# Side-chain recognition between a nanobody and a peptide methionine sulfoxide reductase

The target was a peptide methionine sulfoxide reductase from Actinomycetes, possibly a single domain of it.

Target sequence: MGVRSASLSALVERIPEGWTRAIYNGRTYGLARTTRADGKSTTIFAEELGGTDLISANVYLTVAAEHLRACEMPAAKVLAFLRAWTPA

Starting nanobody, numbered sequentially like the target: QVQLVESGGGLVQAGGSLRLSCAASGRTFIRIYEGWFRQAPGKEREFVAVVAGSRGSTDYAHSVKGRFTISRDNAKNTVYLQMNSLKPEDTAVYYCAVVDLGPYGNAERYWGQGTQVTVSS

Predicted complex (target, then binder):
Amino acid sequence: MGVRSASLSALVERIPEGWTRAIYNGRTYGLARTTRADGKSTTIFAEELGGTDLISANVYLTVAAEHLRACEMPAAKVLAFLRAWTPA
Amino acid sequence: QVQLVESGGGLVQAGGSLRLSCAASGRTFIRIYEGWFRQAPGKEREFVAVVAGSRGSTDYAHSVKGRFTISRDNAKNTVYLQMNSLKPEDTAVYYCAVVDLGPYGNAERYWGQGTQVTVSS
Repeated sequence: MGVRSASLSALVERIPEGWTRAIYNGRTYGLARTTRADGKSTTIFAEELGGTDLISANVYLTVAAEHLRACEMPAAKVLAFLRAWTPA
Repeated sequence: QVQLVESGGGLVQAGGSLRLSCAASGRTFIRIYEGWFRQAPGKEREFVAVVAGSRGSTDYAHSVKGRFTISRDNAKNTVYLQMNSLKPEDTAVYYCAVVDLGPYGNAERYWGQGTQVTVSS
């Protein structure tokens, strides 16, 4: 299942560069966004504070679109987190 | 592989200060964030402080905010935790942790061996 580029770009832009505390499904996560030096890729990593859940993915910008590549997890899991997290 | 070595722990009276250091060695590709966790006897390991990204954004557990300061020296590949106004409840083994992007595109978590901090009343 693919992710449409305009929607993905908006989801990534919600995340502050660096680290922020996030709430998702009533649990607290540390959410990190790291834009690489080329400006064309972004690493997203979140971990449940006091638990074991992880979100790990990369977002790549191409000429036509941004693409989500989830790391050892379904893309749907990452997208659910990206759509629903709120600032703590 | 990344290796982390903590130092600077010890015994200190309540109200005192300590500075922890975490020296990192080994190959890394992209450092996502680095920070400190602690574990008191009979308790689960808990988050203390983090520094992340090229801009060095920071965050702290509520229990230490205003008393502890995390910083890093990229030239020395070292992260520091300055601990002021220490309380007996800060007594714990303090662990340095880093999360790096691995060679297969997944995040990899590394831990140090821990350094004991004991705050006497």

All structures and effects on binding described here were predicted computationally, and none was measured.

## Round 1: I32→F and R109→A

Applied to the starting nanobody, the first reference, I32→F and R109→A were predicted to disfavor binding. In the binder, I32 of CDR1 had only grazed target A32, T34 and T43, while R109 of CDR3 formed a salt bridge with target E47. The variant could not be placed reliably. Alanine cannot pair with a carboxylate, a plausible cost, although the bulkier phenylalanine may have contributed. Both substitutions were dropped.

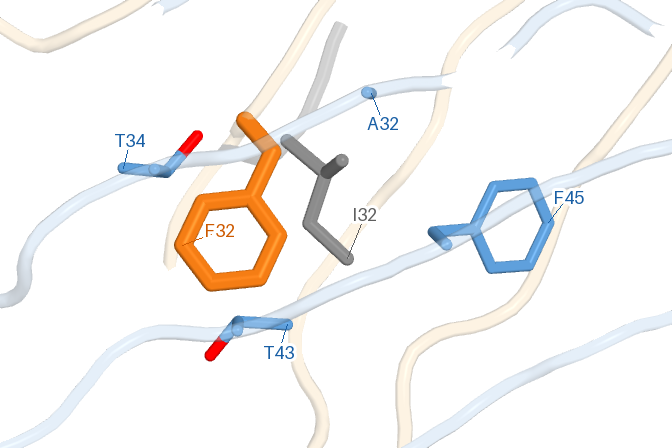
I32→F beside target A32, T34, T43 and F45, with the old side chain gray, the new one orange and target residues blue. The close-ups each come from a single predicted structure, whose polar contacts are dashed; the text follows the consensus of the predictions, so the two can differ.

## Round 2: I32→G and D59→W

With I32→G and D59→W, predicted binding strength shrank. Binder D59, in CDR2, had rested against target W19 and paired with target R21. Tryptophan removed that negative charge, while glycine loosened the CDR1 backbone. Either could explain why no dependable binding mode emerged, and the reference stood.

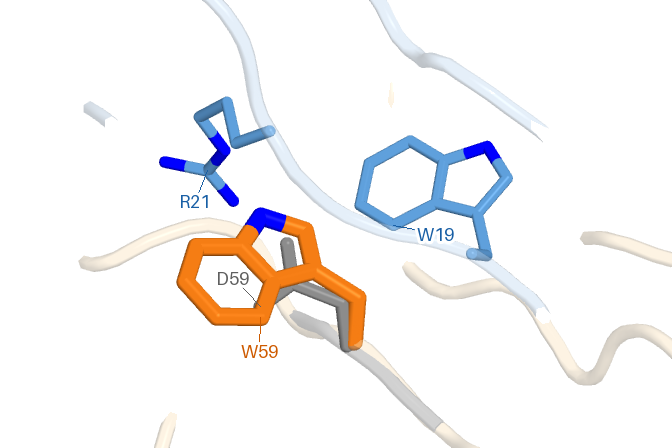
D59→W near target W19 and R21, with the variant laid onto the earlier pose.

## Round 3: Y33→F and L101→I

Y33→F and L101→I together had essentially no effect on predicted binding. In CDR1, phenylalanine kept the tyrosine's contacts with target W19 and F45 but, lacking a hydroxyl, lost its hydrogen bond to target E47. In CDR3, leucine had touched target T43, whereas isoleucine also reached T34 and R36. A loss and a gain may have cancelled. Neither substitution was kept.

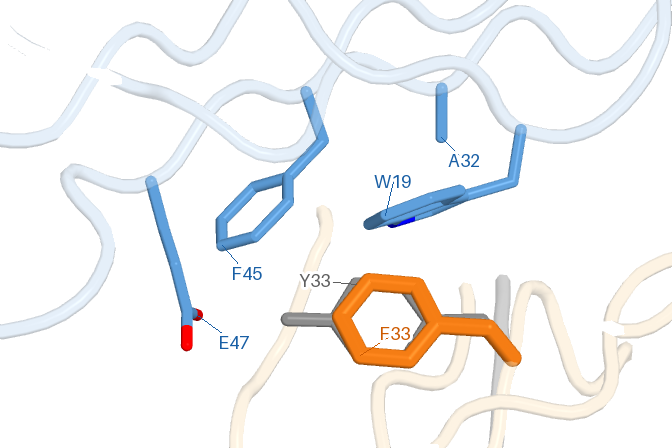
Y33→F among target W19, A32, F45 and E47.

## Round 4: F29→D and V50→Q

F29→D and V50→Q left the binder's modelled hold looser than the reference's. Binder F29, in CDR1, had no steady partner on the target, but V50, in CDR2, lay against target W19. The variant's placement was uncertain. A longer, polar glutamine may suit the indole ring poorly, or aspartate may have unsettled CDR1. Both were discarded.

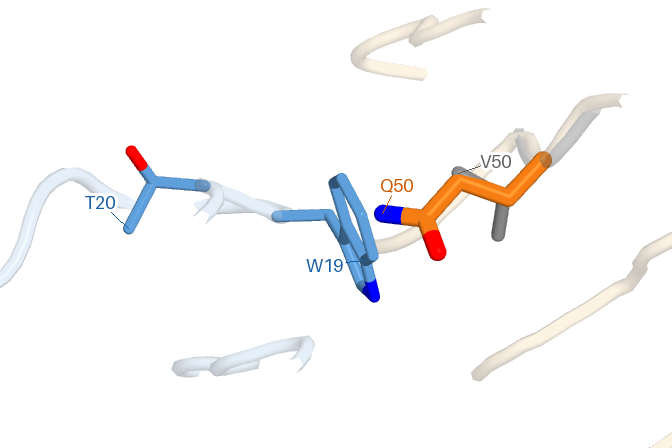
V50→Q near target W19 and T20, with the variant laid onto the earlier pose.

## Round 5: Y33→W and A107→Y

Against Y33→W and A107→Y, the predicted advantage went to the reference, which remained. Binder Y33 and A107, the latter in CDR3, had both touched target F45. Enlarging both may have crowded that ring, and the tyrosine hydroxyl that bonded to target E47 was gone. No convincing complex was obtained.

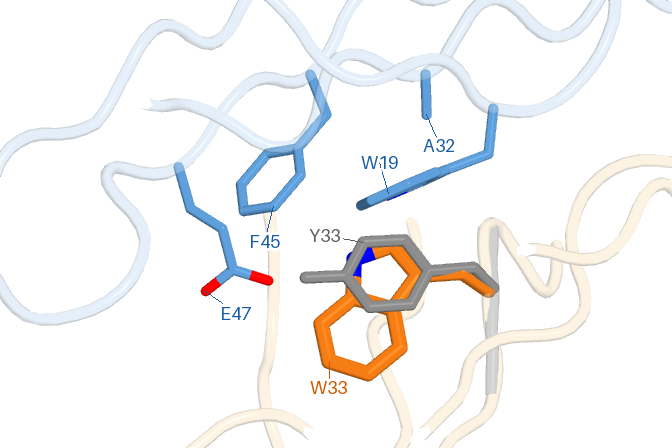
Y33→W among target W19, A32, F45 and E47, with the variant laid onto the earlier pose.

## Round 6: A52→V and D59→E

Applied to the reference, A52→V and D59→E were predicted to be roughly binding-neutral. In CDR2, valine extended alanine's contact with target W19 to G18, and glutamate preserved both the W19 contact and the salt bridge to target R21. Binder framework residue F47 gained a backbone hydrogen bond with target L49, and binder R109 reached target F45 and L54. These additions brought no evident benefit, and the pair was not adopted.

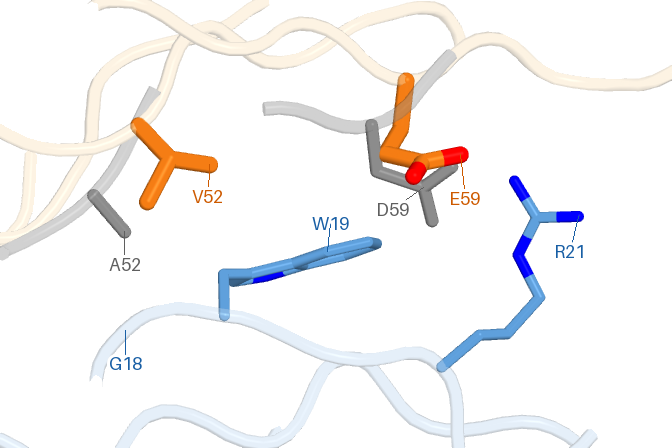
D59→E and A52→V beside target G18, W19 and R21.

## Round 7: Y33→N and N106→L

For the Y33→N and N106→L variant, computed binding strength fell. Asparagine was probably too short to span target W19, F45 and E47 as tyrosine had. Binder N106, in CDR3, had merely brushed target C71, and leucine's role could not be judged without a reliable model of the complex. The reference was unchanged.

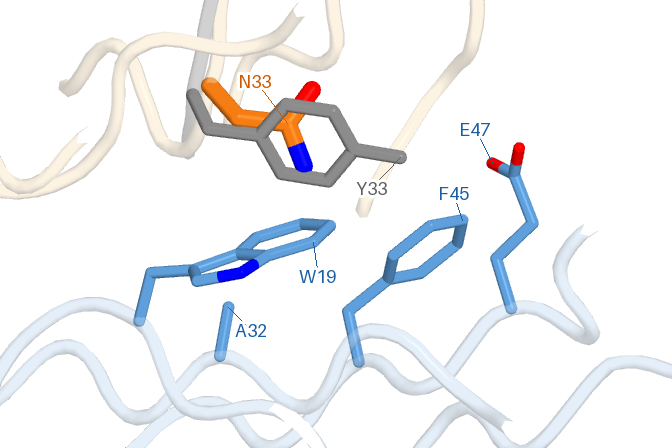
Y33→N near target W19, A32, F45 and E47.

## Round 8: I32→W and V50→D

I32→W with V50→D was strongly unfavorable in the prediction. Aspartate put a charge where binder V50 had met target W19, and shielding a carboxylate from water is costly. Tryptophan added considerable bulk at a position that had only skimmed the target. The variant found no credible placement and was dropped.

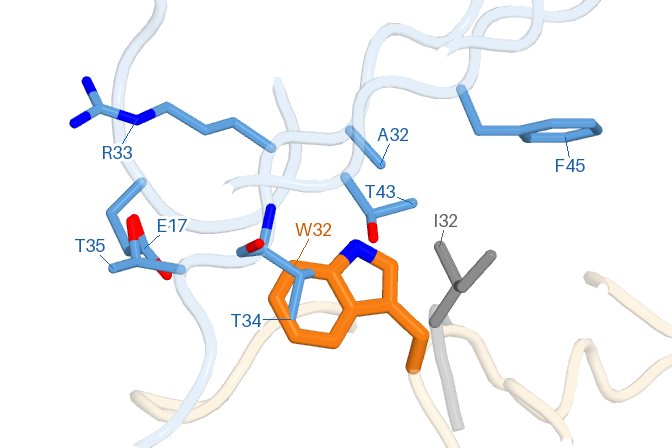
I32→W near target E17, A32, R33, T34, T35, T43 and F45, with the variant laid onto the earlier pose.

## Round 9: Y33→R and D59→E

Y33→R and D59→E left the predicted hold tighter, and the variant became the reference. Arginine kept the contact with target W19, gave up F45 and replaced the hydrogen bond to E47 with a salt bridge. Binder E59 still touched target W19, though without the bridge to R21. Binder I32 settled against target T34, and binder N106 against target C71. The new charge pair may have helped, but neither substitution was tested alone.

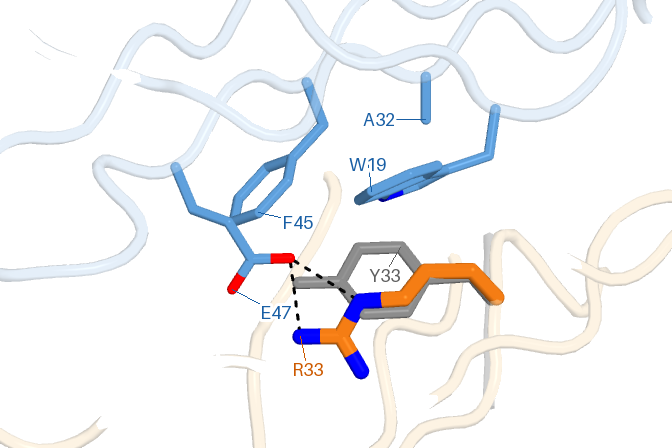
Y33→R among target W19, A32, F45 and E47.

## Round 10: V50→I and R109→Y

Against V50→I and R109→Y, the reference held a large predicted advantage and was retained. Binder R109 had lain against target F45 while pairing with E47, and tyrosine could not supply that charge. Isoleucine added a carbon where valine met target W19, perhaps more than the space allowed. The variant's position on the target remained unresolved.

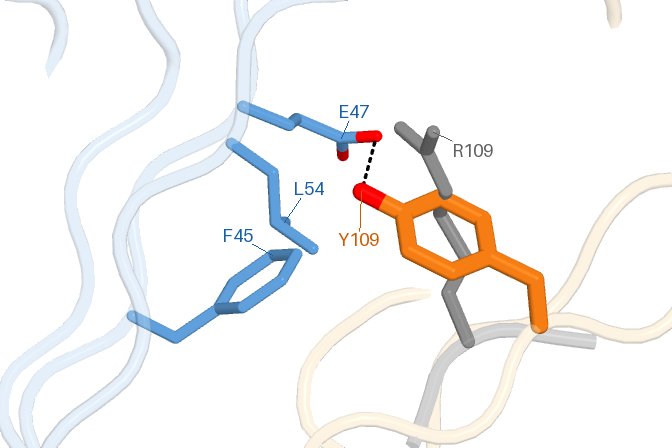
R109→Y near target F45, E47 and L54.

## Round 11: I32→K and A107→S

Applied to the reference, I32→K and A107→S were predicted to disfavor binding strongly. Binder I32 had been resting on target T34 and T43, and binder A107 on target F45. Introducing a charge and a hydroxyl may have spoiled these nonpolar contacts, although no trustworthy complex was available to show it. Neither was kept.

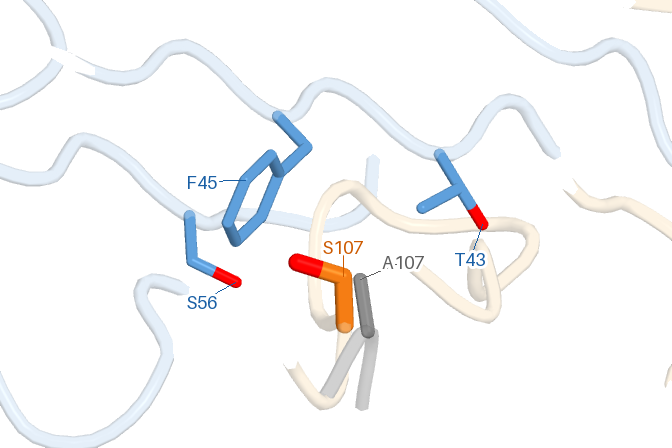
A107→S near target T43, F45 and S56, with the variant laid onto the earlier pose.

## Round 12: I32→L and R109→K

With I32→L and R109→K, expected binding strength declined. Leucine preserved the contacts with target T34 and T43. Lysine kept the salt bridge to target E47 but lost F45, suggesting that arginine's flat guanidinium offered useful surface as well as charge. Contacts also lapsed between binder F37 and target L49, binder A52 and target G18, and binder N106 and target C71. The reference stood.

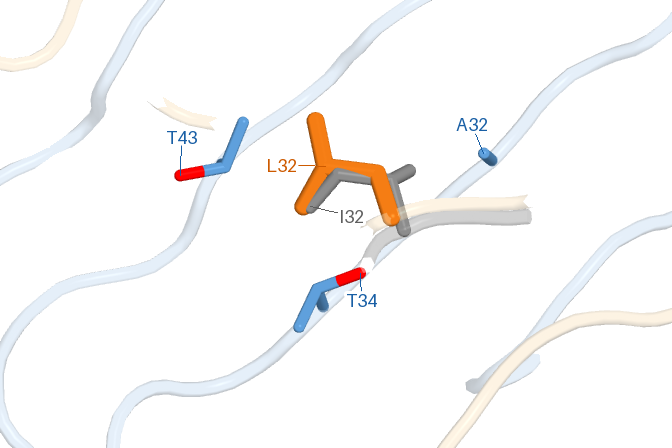
I32→L beside target A32, T34 and T43.

## Round 13: A52→G and Y104→N

The pairing of A52→G and Y104→N was computed to be unfavorable. Without alanine's methyl group, binder position 52 lost target G18 and scarcely reached W19. In CDR3, asparagine gave up tyrosine's faint contact with target R69. Binder E59 gained contact with target R21, but binder I32 left target T34 and T43, and binder F37 left target L49. Thinner packing probably explained the result, and both substitutions were dropped.

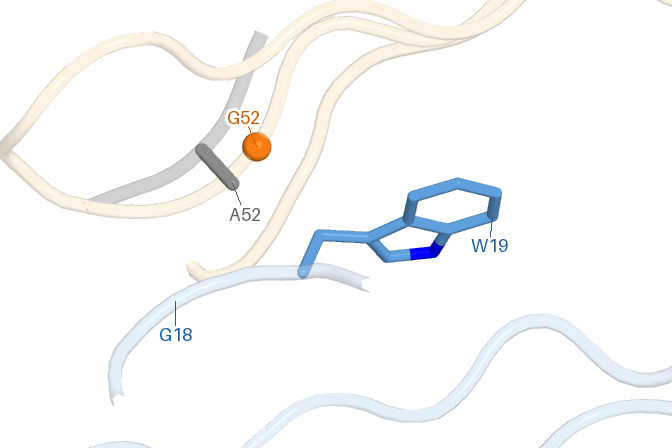
A52→G beside target G18 and W19.

## Round 14: I32→T and V99→T

I32→T and V99→T loosened the modelled hold and were not retained. Binder V99, in CDR3, had touched target F45. Both threonines now touched F45 and hydrogen-bonded to target E47, but the binder shifted. Binder R33 gained a bond to the backbone of target E48, while binder R33, F47 and V50 all lost target W19. The new polar bonds apparently did not repay abandoning the tryptophan.

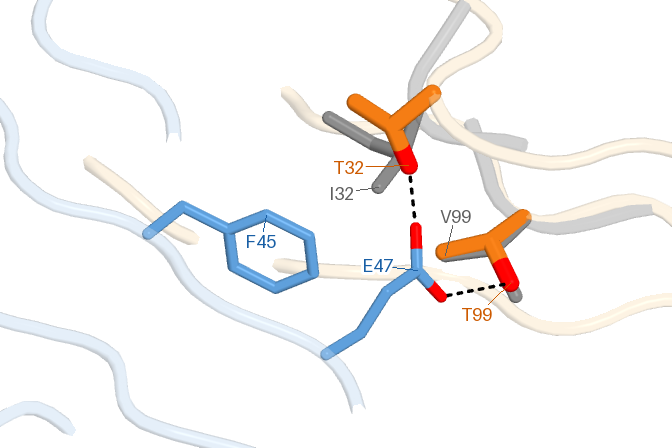
I32→T and V99→T beside target F45 and E47, with the old binder laid onto the new pose.

## Round 15: A52→F and L101→I

For A52→F and L101→I, the predicted advantage went to the variant, which became the reference. Phenylalanine presented a broader surface to target G18 and W19, and isoleucine added target T34 to leucine's R36 and T43. Backbone hydrogen bonds appeared from binder F47 to target L49 and from binder G105 to target T43, although binder I32 withdrew from target T34 and T43. Fuller nonpolar packing was a likely reason, but credit could not be divided.

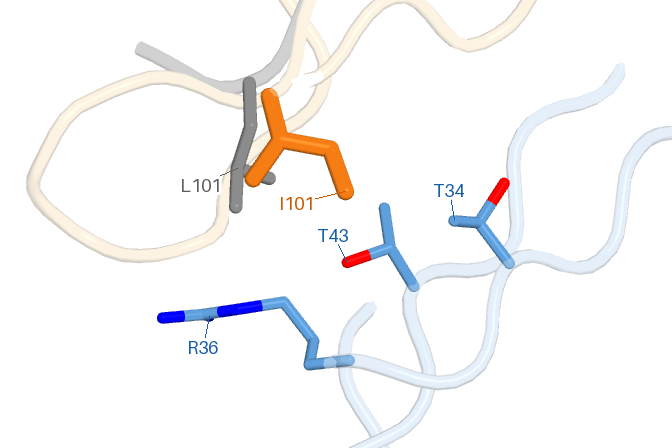
L101→I beside target T34, R36 and T43.

## Round 16: I32→M and N106→D

Applied to the reference, I32→M and N106→D disfavored binding in the prediction. Methionine reached target A32, R33, T43 and F45, where isoleucine had made only glancing contact. Aspartate kept target C71 and exchanged asparagine's hydrogen bond to N58 for a salt bridge with R69, to which the backbone of binder Y104 also bonded. This richer set of contacts did not explain the decline. The reference remained.

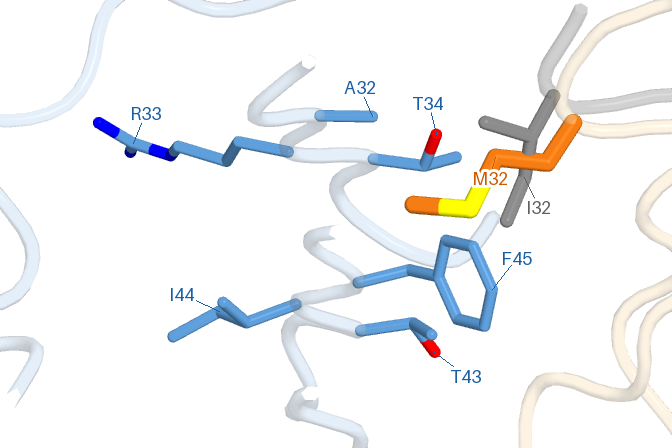
I32→M among target A32, R33, T34, T43, I44 and F45.

## Round 17: V50→I and R109→Y

When V50→I and R109→Y were applied to the current reference, predicted binding strength shrank sharply. As in round 10, no reliable complex emerged. The intervening substitutions evidently did not compensate for altering both the valine at target W19 and the arginine at target F45 and E47. The pair was again discarded.

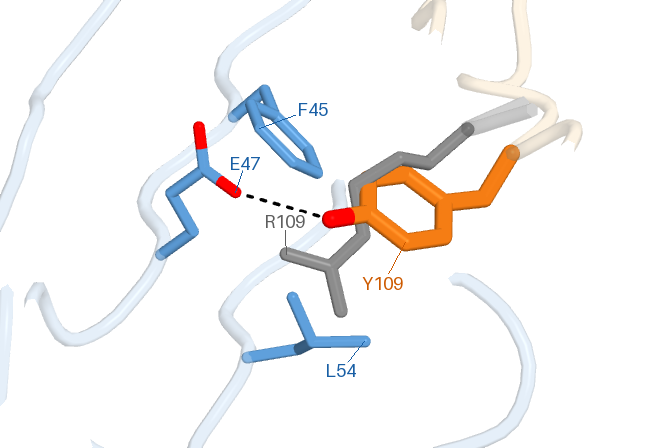
R109→Y near target F45, E47 and L54.

## Round 18: V99→R and N106→A

V99→R with N106→A was predicted to be highly unfavorable. A long, charged arginine may not have fitted where binder V99 met target F45. Alanine also removed the amide that had bonded to target N58, at a position touching C71. The variant could not be positioned with confidence, and the reference stood.

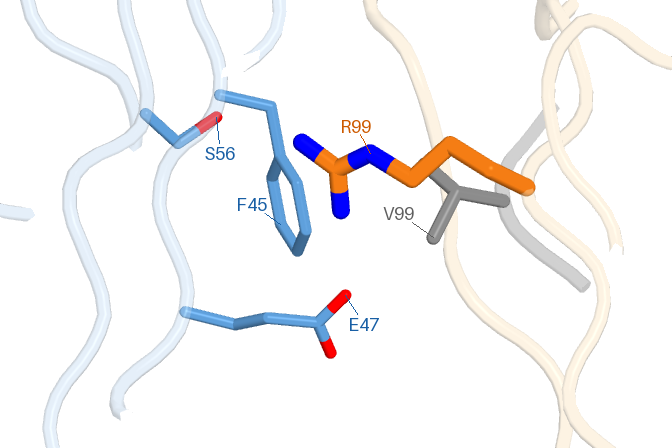
V99→R near target F45, E47 and S56, with the variant laid onto the earlier pose.

## Round 19: R33→Y and N106→T

R33→Y and N106→T tightened the predicted hold, and both were adopted. The restored tyrosine traded the salt bridge with target E47 for a hydrogen bond, kept W19 and added A32 and F45. Threonine retained target C71 without asparagine's bond to N58. Since the opposite change at binder position 33 had accompanied a gain in round 9, the preference there may depend on the surroundings, or the partner substitutions may have driven both results.

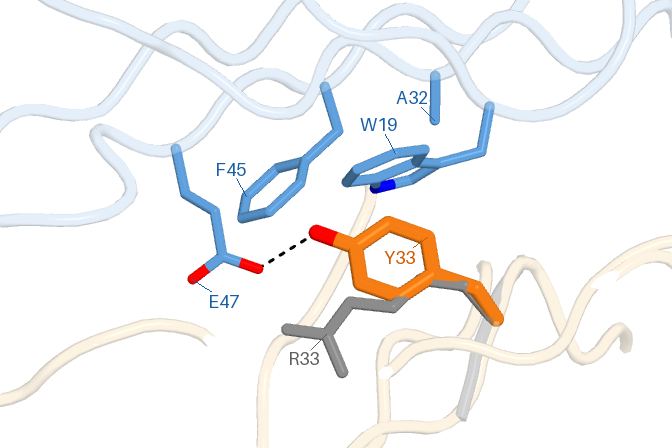
R33→Y among target W19, A32, F45 and E47.

## What the target asks of a binder

The best design came from round 19 and differed from the start by A52→F, D59→E, L101→I and N106→T. Its predicted binding was far better than the starting nanobody's, and its modelled interface was moderately confident.

Final sequence: QVQLVESGGGLVQAGGSLRLSCAASGRTFIRIYEGWFRQAPGKEREFVAVVFGSRGSTEYAHSVKGRFTISRDNAKNTVYLQMNSLKPEDTAVYYCAVVDIGPYGTAERYWGQGTQVTVSS

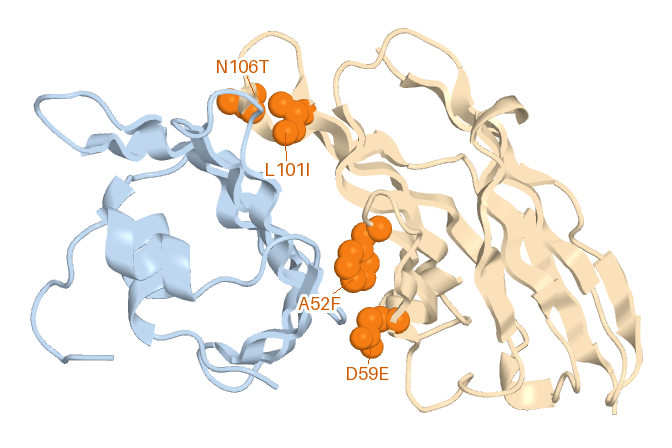
The whole final complex, with the target pale blue, the binder pale orange and side chains differing from the start as orange spheres.

The predictions favored covering two aromatic residues on the target's strands. Target W19 was surrounded by binder Y33, F47, V50, F52 and E59, and target F45 by binder Y33, V99, A107 and R109. Compact nonpolar side chains appeared to suit binder positions 50, 99 and 107, while position 52 accommodated a ring.

Charged target residues were best met by complementary partners. Target E47 paired with binder R109 and accepted a hydrogen bond from binder Y33, where arginine also served. Target R21 paired with an acid at binder position 59 and bonded to the backbone of binder Y60. Around these, binder I101 covered target T34, R36 and T43, binder T106 met target C71, and binder F37 and F47 met target L49. The backbone of binder G105 bonded to target T43 and N58.

Because substitutions came in pairs, the cautions are inferences. The predictions discouraged replacing binder R109 or I32, adding bulk or polarity at binder positions 50, 99 and 107, and gaining polar bonds at the price of contact with target W19.